# Fitting a helical minibinder to a DUF2097 domain

The starting design is an 85-residue minibinder that lays its first two helices across the strands and nearby loops of a DUF2097 domain-containing protein from Methanobacteriaceae. All structures here are computed, and all binding effects are estimates that no experiment has tested.

Target: MEKILKMDCDEAISYVKDNVNDYDYLELSYNRVFTPGEVISVETDHLKGKDVCNVMIQVKGDTVRNTILIDLEEVKDDLIEMRHVPKDKEEGILIEIERCEI

Starting design: NEKELLKKAKKIAVKMYLAAEKEGDEEGMETSVKAVLAIRKYHKTGDKAADELFNAFENLYYMMESYGLTDDELEETYNKIKALR

Folding the sequences together gives this model.
């Protein structure tokens, strides 16, 4: 049975920082973009006074050309949904994201 | 320790990816992704992947050098990865 969590955009970024690891499956829905795939990196940083949450996702297979890096802090106002399936799990966690008003 | 080394290496690879993306440099982006993949393979399989990791990180190192992005952290990380072989 898939779990459903509801949270705002800042909480969603915290969820990724705390719970999403290498080898996990992640689907990101933002600004009419759907990015499904295997997580190969989650890297956080504080750069030039701004928080960064870089998620690198391999969209299809192990091909270098189908790899995308997304800064979740940059797109956080456009995030509407995530689906996270931890490695070695069949059931996912659906995360419904309430619009953030910056 | 080894986990800290691999974490630093991955951050360096992401840094190179971002610099290459800014310039529209597809080769630099691909070099960076290959380094990330080699790091995760080494983390999973250990010494069997040490040569592959070094080769991928050496390519990353040369790409970073061409961008003027070399610093003490990169040199230290490069030397430590070389020593894993």
């Amino acid at each position: 049975m898939e779990k459903i969590l509801k949270m705002d955009c800042d909480e969603a970024i915290s969820y990724v920082k705390d719970n999403v690891n290498d080898y996990d499956y992640l689907e990101l829905s933002y600004n009419r973009v759907f990015t499904p795939g295997e997580v190969i990196s989650v890297e956080t940083d504080h750069l030039k006074g701004k928080d960064v949450c870089n998620v690198m996702i391999q969209v299809k297979g192990d091909t270098v050309r189908n790899t995308i890096l997304i800064d979740l802090e940059e797109v956080k106002d456009d995030l509407i949904e995530m689906r996270h399936v931890p490695k070695d799990k069949e059931e996912g966690i659906l995360i419904e994201i309430e619009r953030c008003e910056i | 320790n080894e986990k800290e080394l691999l974490k630093k290496a991955k951050k360096i690879a992401v840094k190179m990816y971002l610099a290459a993306e800014k310039e529209g440099d597809e080769e630099g982006m691909e070099t960076s992704v290959k380094a990330v993949l080699a790091i995760r393979k080494y983390h999973k399989t250990g010494d069997k992947a040490a040569d592959e990791l070094f080769n991928a990180f050496e390519n990353l190192y040369y790409m970073m050098e061409s961008y003027g992005l070399t610093d003490d952290e990169l040199e230290e990380t490069y030397n430590k990865i070389k020593a894993l072989r």

On binder helix 1, V14 and Y17 rest on target L69, and K10 pairs with target D22. On helix 2, V33, V36 and L37 cover a nonpolar patch formed by target I40, M56 and V64. Binder E30 pairs with target R65, and binder R40 with target D22 and E38.

Every change is made in the binder. Each mutant is built from and compared with the current lead, initially the starting design.

## Around target M56

Q: V36 sits against target I40 and M56. True or false: V36→K changes predicted binding very little.

A: False; predicted binding deteriorates sharply, and no reliable complex emerges. In this setting, lysine may cover the nonpolar patch without finding a partner for its charge.

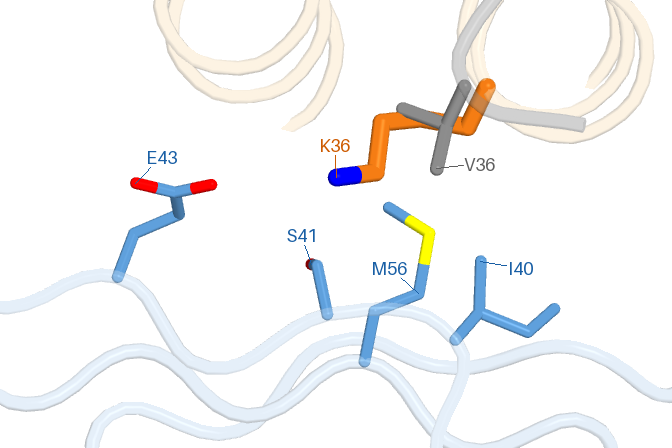
V36→K near target I40, S41, E43 and M56, with the old side chain gray, the new one orange and target residues blue. These views use one predicted model apiece and draw its polar contacts as dashes; the text counts only contacts that most of the models share.

Q: Y17 lies on target M56 and L69. Does Y17→F hurt predicted binding?

A: No, it helps, and this mutant becomes the current lead. F17 keeps both partners. Removing the hydroxyl probably suits these greasy neighbors, which offer it little hydrogen bonding.

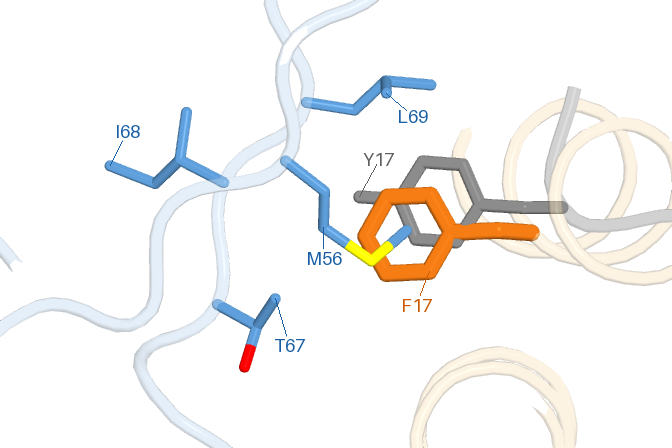
Y17→F beside target M56, T67, I68 and L69.

## The nonpolar patch and its acidic rim

Q: E26 has no lasting target contact. R40 touches target D22, Y23 and I40, pairs with E38 and hydrogen-bonds to the V39 backbone. What is the expected affinity change for E26→F with R40→E?

A: A large decrease, with no dependable placement on the target. Reversing a charge beside target D22 and E38 is the likely cause, though F26 may contribute.

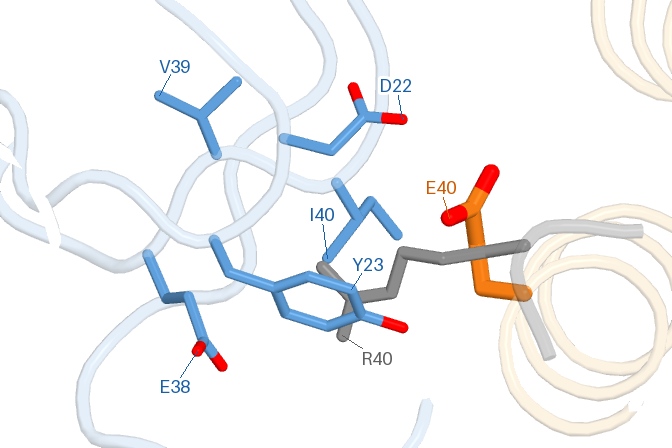
R40→E near target D22, Y23, E38, V39 and I40.

Q: V33 contacts target V64 and T67, while K34 grazes V64. Should V33→S with K34→R leave predicted binding intact, or change it?

A: Change it, for the worse. Both positions keep their partners, but binder K10 shifts from target E43 to I40, V14 moves from target L69 to M56, and L37 loses target I40. Small, polar serine may support the patch poorly, although the two changes cannot be separated.

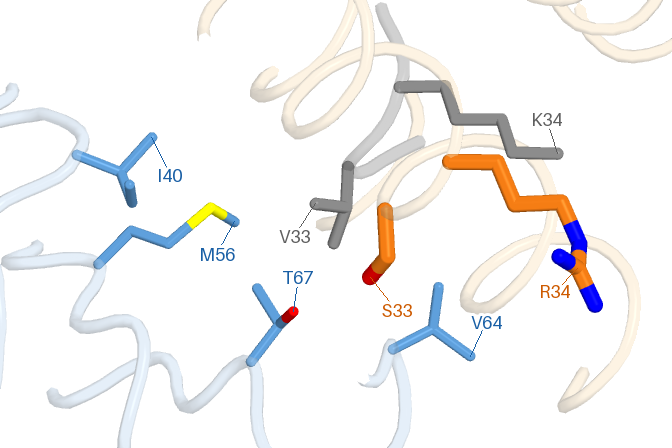
V33→S and K34→R with target I40, M56, V64 and T67.

Q: K11 forms a salt bridge with target D45, and V33 meets target V64 and T67. True or false: K11→Y with V33→I barely alters predicted binding.

A: False; predicted binding falls steeply, and the docking becomes uncertain. Tyrosine cannot keep the salt bridge, and isoleucine may crowd its site. Either could be responsible.

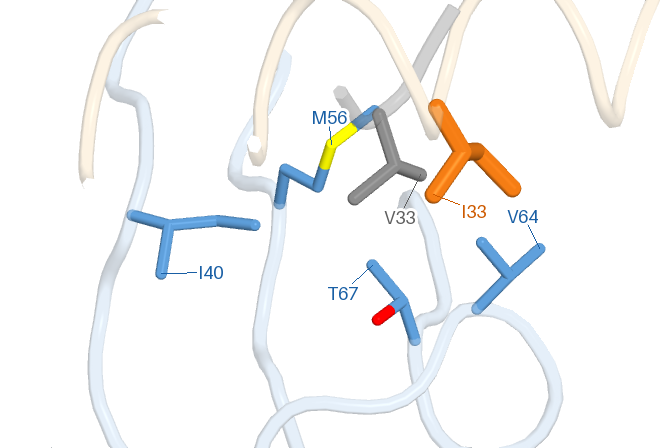
V33→I near target I40, M56, V64 and T67.

Q: K10 pairs with target D22 and E43 and touches S41, while E26 has no regular partner. Does K10→I with E26→W hurt predicted binding?

A: Yes, it suffers badly, leaving no trustworthy complex. Losing a positive charge on the acidic rim is a plausible cause. However, an aromatic at position 26 has now accompanied both this loss and an earlier one.

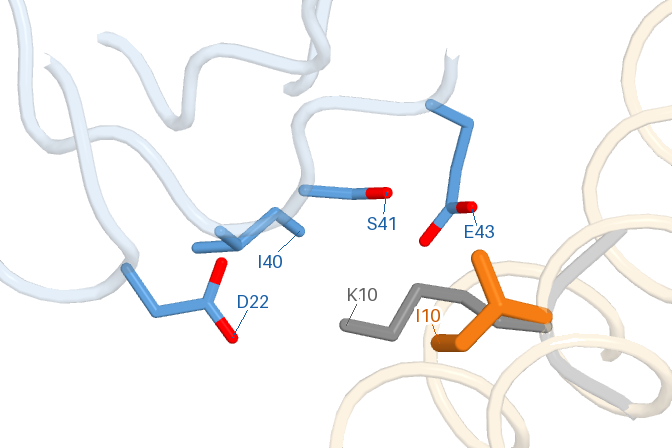
K10→I, laid onto the earlier design's pose, near target D22, I40, S41 and E43.

Q: L37 leans on target I40. What is the expected affinity change for L37→I?

A: A large decrease, and the binder finds no convincing position. Isoleucine branches closer to the backbone, which this particular lead may tolerate poorly, but the contacts do not explain so large an effect.

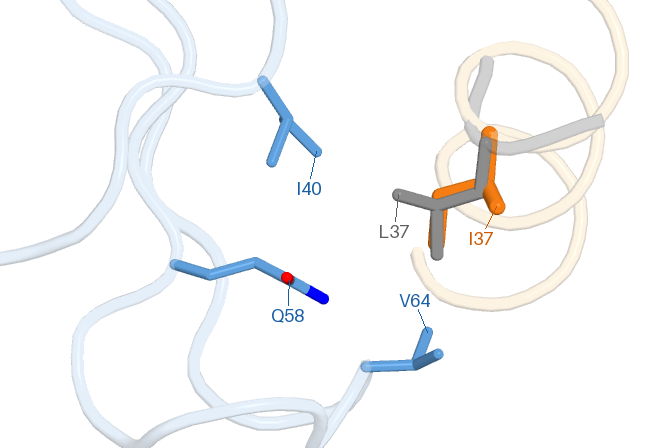
L37→I near target I40, Q58 and V64.

Q: V36 still touches target I40 and M56. With F17 now present, should V36→K leave predicted binding intact, or change it?

A: Change it, much for the worse, again without a reliable complex. F17 alone apparently does not make the site suitable for lysine.

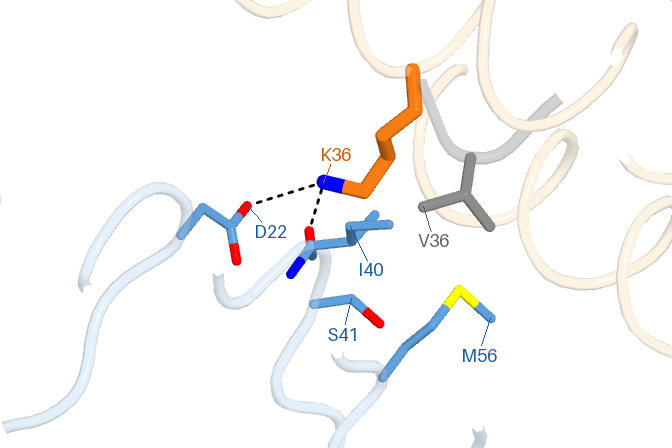
V36→K near target D22, I40, S41 and M56.

## Both helices across the strands

Q: V14 rests on target L69, and V33 on target V64 and T67. True or false: V14→N with V33→P changes predicted binding very little.

A: False; predicted binding improves greatly, and this becomes the current lead. Both positions keep their partners. Binder K7 gains a salt bridge to target E43, E30 settles against target R65, and F17 trades target M56 for I68. R40 loses its bond to the target backbone. Proline often bends a helix and may reseat this one, but neither change can be credited alone.

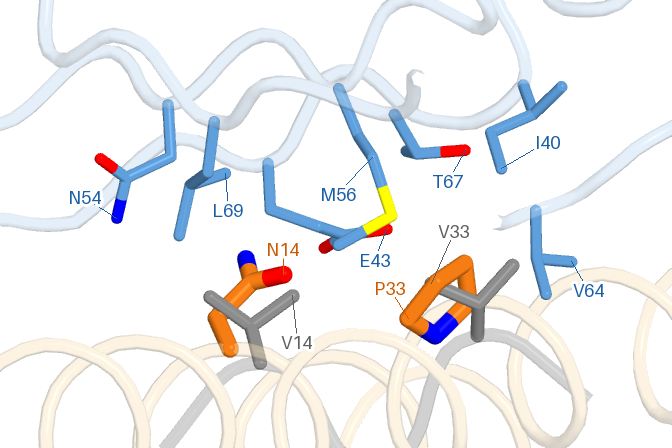
V14→N and V33→P among target I40, E43, N54, M56, V64, T67 and L69.

Q: M29 just brushes target V64, and V36 covers target I40 and M56. Does M29→Y with V36→I hurt predicted binding?

A: Yes, it suffers. Y29 makes no lasting contact, while I36 adds target S41. F17 regains target M56, and R40 loses touch with target D22. These contacts do not clearly explain the decline.

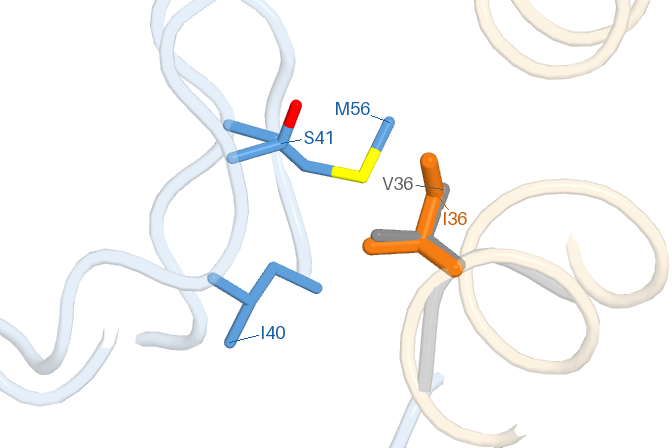
V36→I beside target I40, S41 and M56.

Q: L37 contacts target I40. R40 touches target D22, Y23 and I40 and pairs with E38. What is the expected affinity change for L37→K with R40→D?

A: A large decrease. K37 leaves target I40 to hydrogen-bond with Q58. D40 bonds to target Y23 but loses the E38 salt bridge and sits near the like-charged D22. Repulsion and lost packing probably outweigh the new bonds, including a salt bridge from K10 to target D22.

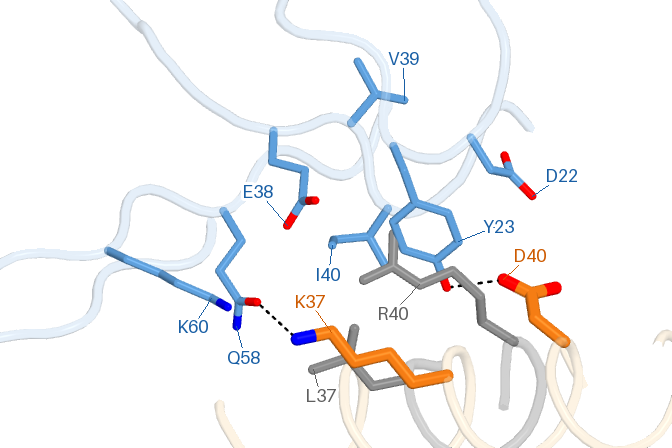
L37→K and R40→D near target D22, Y23, E38, I40 and Q58.

Q: N14 touches target L69, and R40 pairs with target E38 beside D22, Y23 and I40. Should N14→F with R40→H leave predicted binding intact, or change it?

A: Change it, much for the worse. F14 spreads over target S41, E43, N54, M56 and L69, and H40 hydrogen-bonds to target D22. However, the salt bridges from position 40 to target E38 and from K7 to target E43 vanish. Shorter, mostly neutral histidine probably replaces arginine poorly, and the bulky F14 may also interfere.

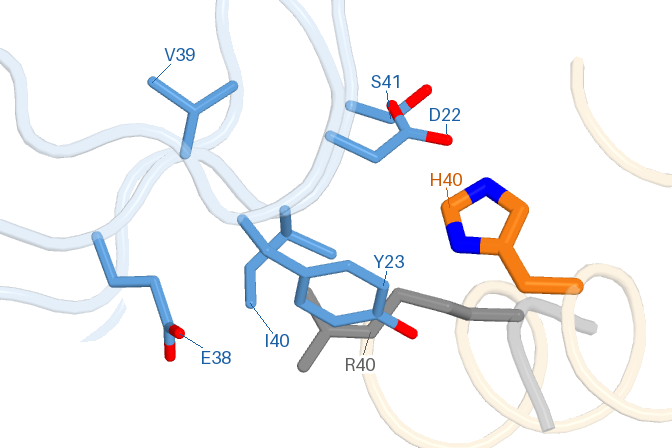
R40→H near target D22, Y23, E38 and I40.

Q: L18 lies on target L69, and V36 on target I40 and M56. True or false: L18→R with V36→K changes predicted binding very little.

A: False; predicted binding improves, and this mutant becomes the current lead. R18 stays on target L69 and hydrogen-bonds to its backbone. K36 keeps valine's partners, bonds to target S41 and pairs with E43, which loses its salt bridges to K7 and K10. N14 also bonds to target E43, and F17 returns to target M56.

Lysine's stem can cover nonpolar surface while its tip reaches an acid. The difference from the earlier K36 mutants may come from N14, P33 or R18 making that fit possible.

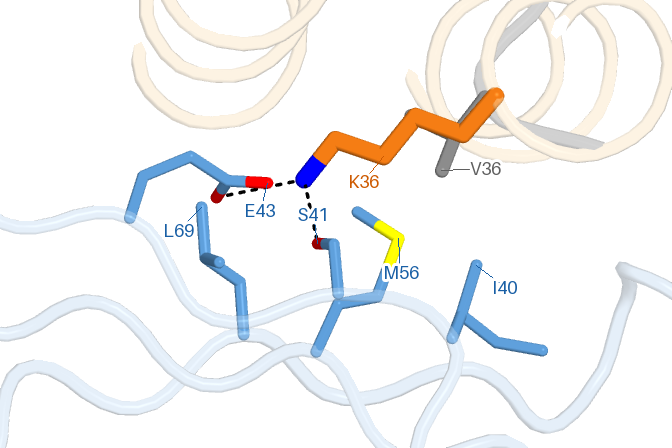
V36→K among target I40, S41, E43, M56 and L69.

## Target I40 and the interface margins

Q: L37 touches target I40, while binder H43 has no lasting contact. Does L37→I with H43→A hurt predicted binding?

A: No, it is essentially neutral, and the current lead stays. I37 keeps target I40, though K11 loses touch with target E43. Isoleucine's earlier cost thus seems to depend on the surrounding sequence.

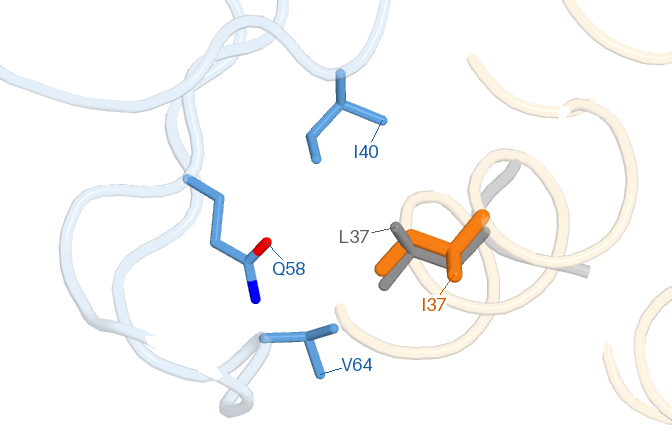
L37→I beside target I40, Q58 and V64.

Q: Neither A20 nor binder T45 keeps contact with the target. What is the expected affinity change for A20→G with T45→E?

A: A large decrease, with no credible docking. Direct contacts offer no explanation. Glycine may destabilize helix 1, or the added negative charge may be unwelcome.

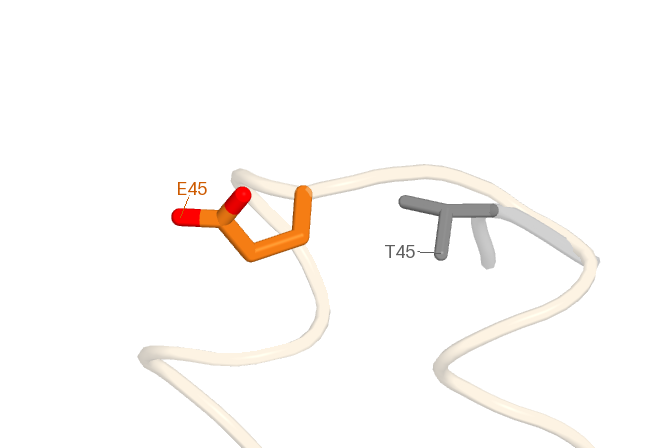
T45→E, laid onto the earlier design's pose, with no target residue close enough to draw.

Q: K41 on helix 2 and E52 on helix 3 have no regular target partners. Should K41→D with E52→D leave predicted binding intact, or change it?

A: Leave it intact, and the current lead stays. R40 regains contact with target D22, but neither aspartate engages the target, which probably explains the tolerance.

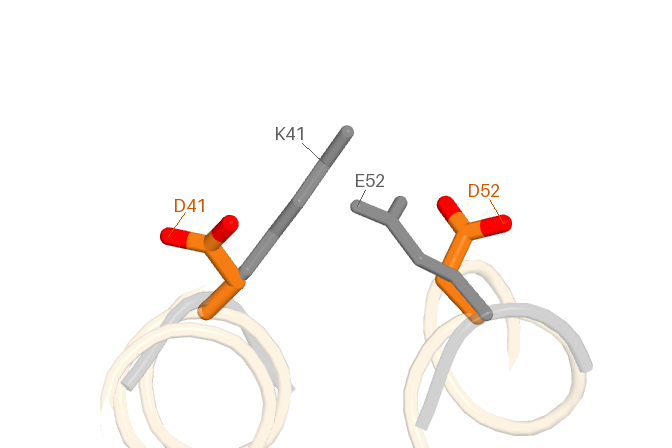
K41→D and E52→D, with no target residue close enough to draw.

Q: Binder K44 makes no sustained target contact. True or false: K44→A changes predicted binding very little.

A: True, and the mutant is not carried forward. Alanine also stays clear of the target and suits a helix, so probably little is disturbed.

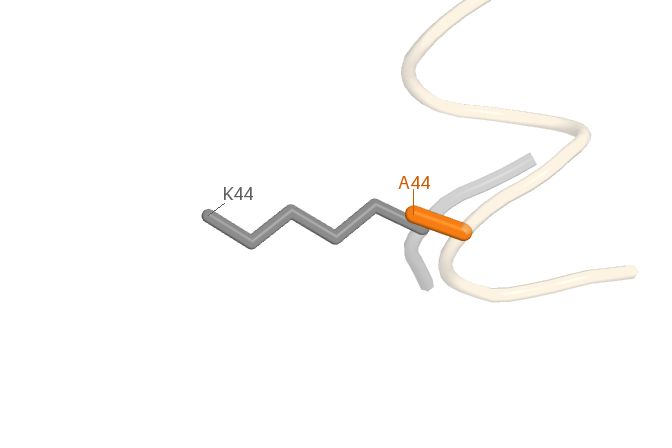
K44→A, with no target residue close enough to draw.

## The whole interface

The best design carries V14→N, Y17→F, L18→R, V33→P and V36→K. It is predicted to bind far better than the start, with a confidently modeled interface.

Final design: NEKELLKKAKKIANKMFRAAEKEGDEEGMETSPKAKLAIRKYHKTGDKAADELFNAFENLYYMMESYGLTDDELEETYNKIKALR

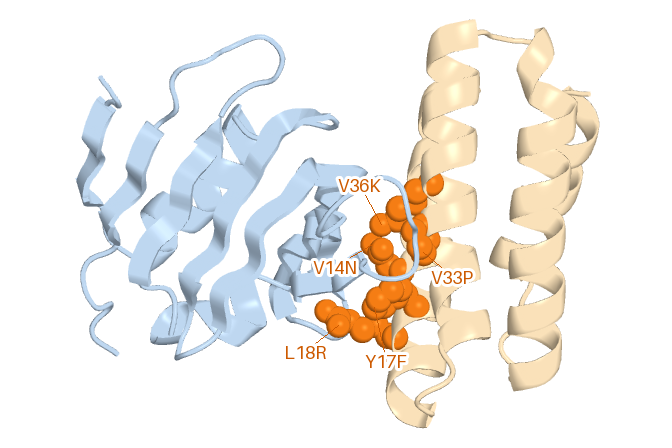
The final complex, with the target pale blue, the binder pale orange and the changed side chains as orange spheres.

The predictions favor nonpolar cover over the target's center: F17 on target M56, I68 and L69, a compact P33 on target M56, V64 and T67, and an aliphatic residue at 37 on target I40. Only F17 improved the prediction as a lone change.

Around that center, they favor long, positive side chains. R40 pairs with target E38, K11 with target D45 and K36 with target E43, while R18 bonds to the target L69 backbone. The small, polar N14 also bonds to target E43. Lysine at 36 is favored only alongside N14, P33 and R18.

The predictions argue against replacing R40, especially with an acid. Mutants that remove the charge at 10 or 11, add an aromatic at 14 or 26, or combine G20 with E45 also fare poorly, though each involves paired changes. Binder positions 41, 43, 44 and 52 appear to tolerate the substitutions tried.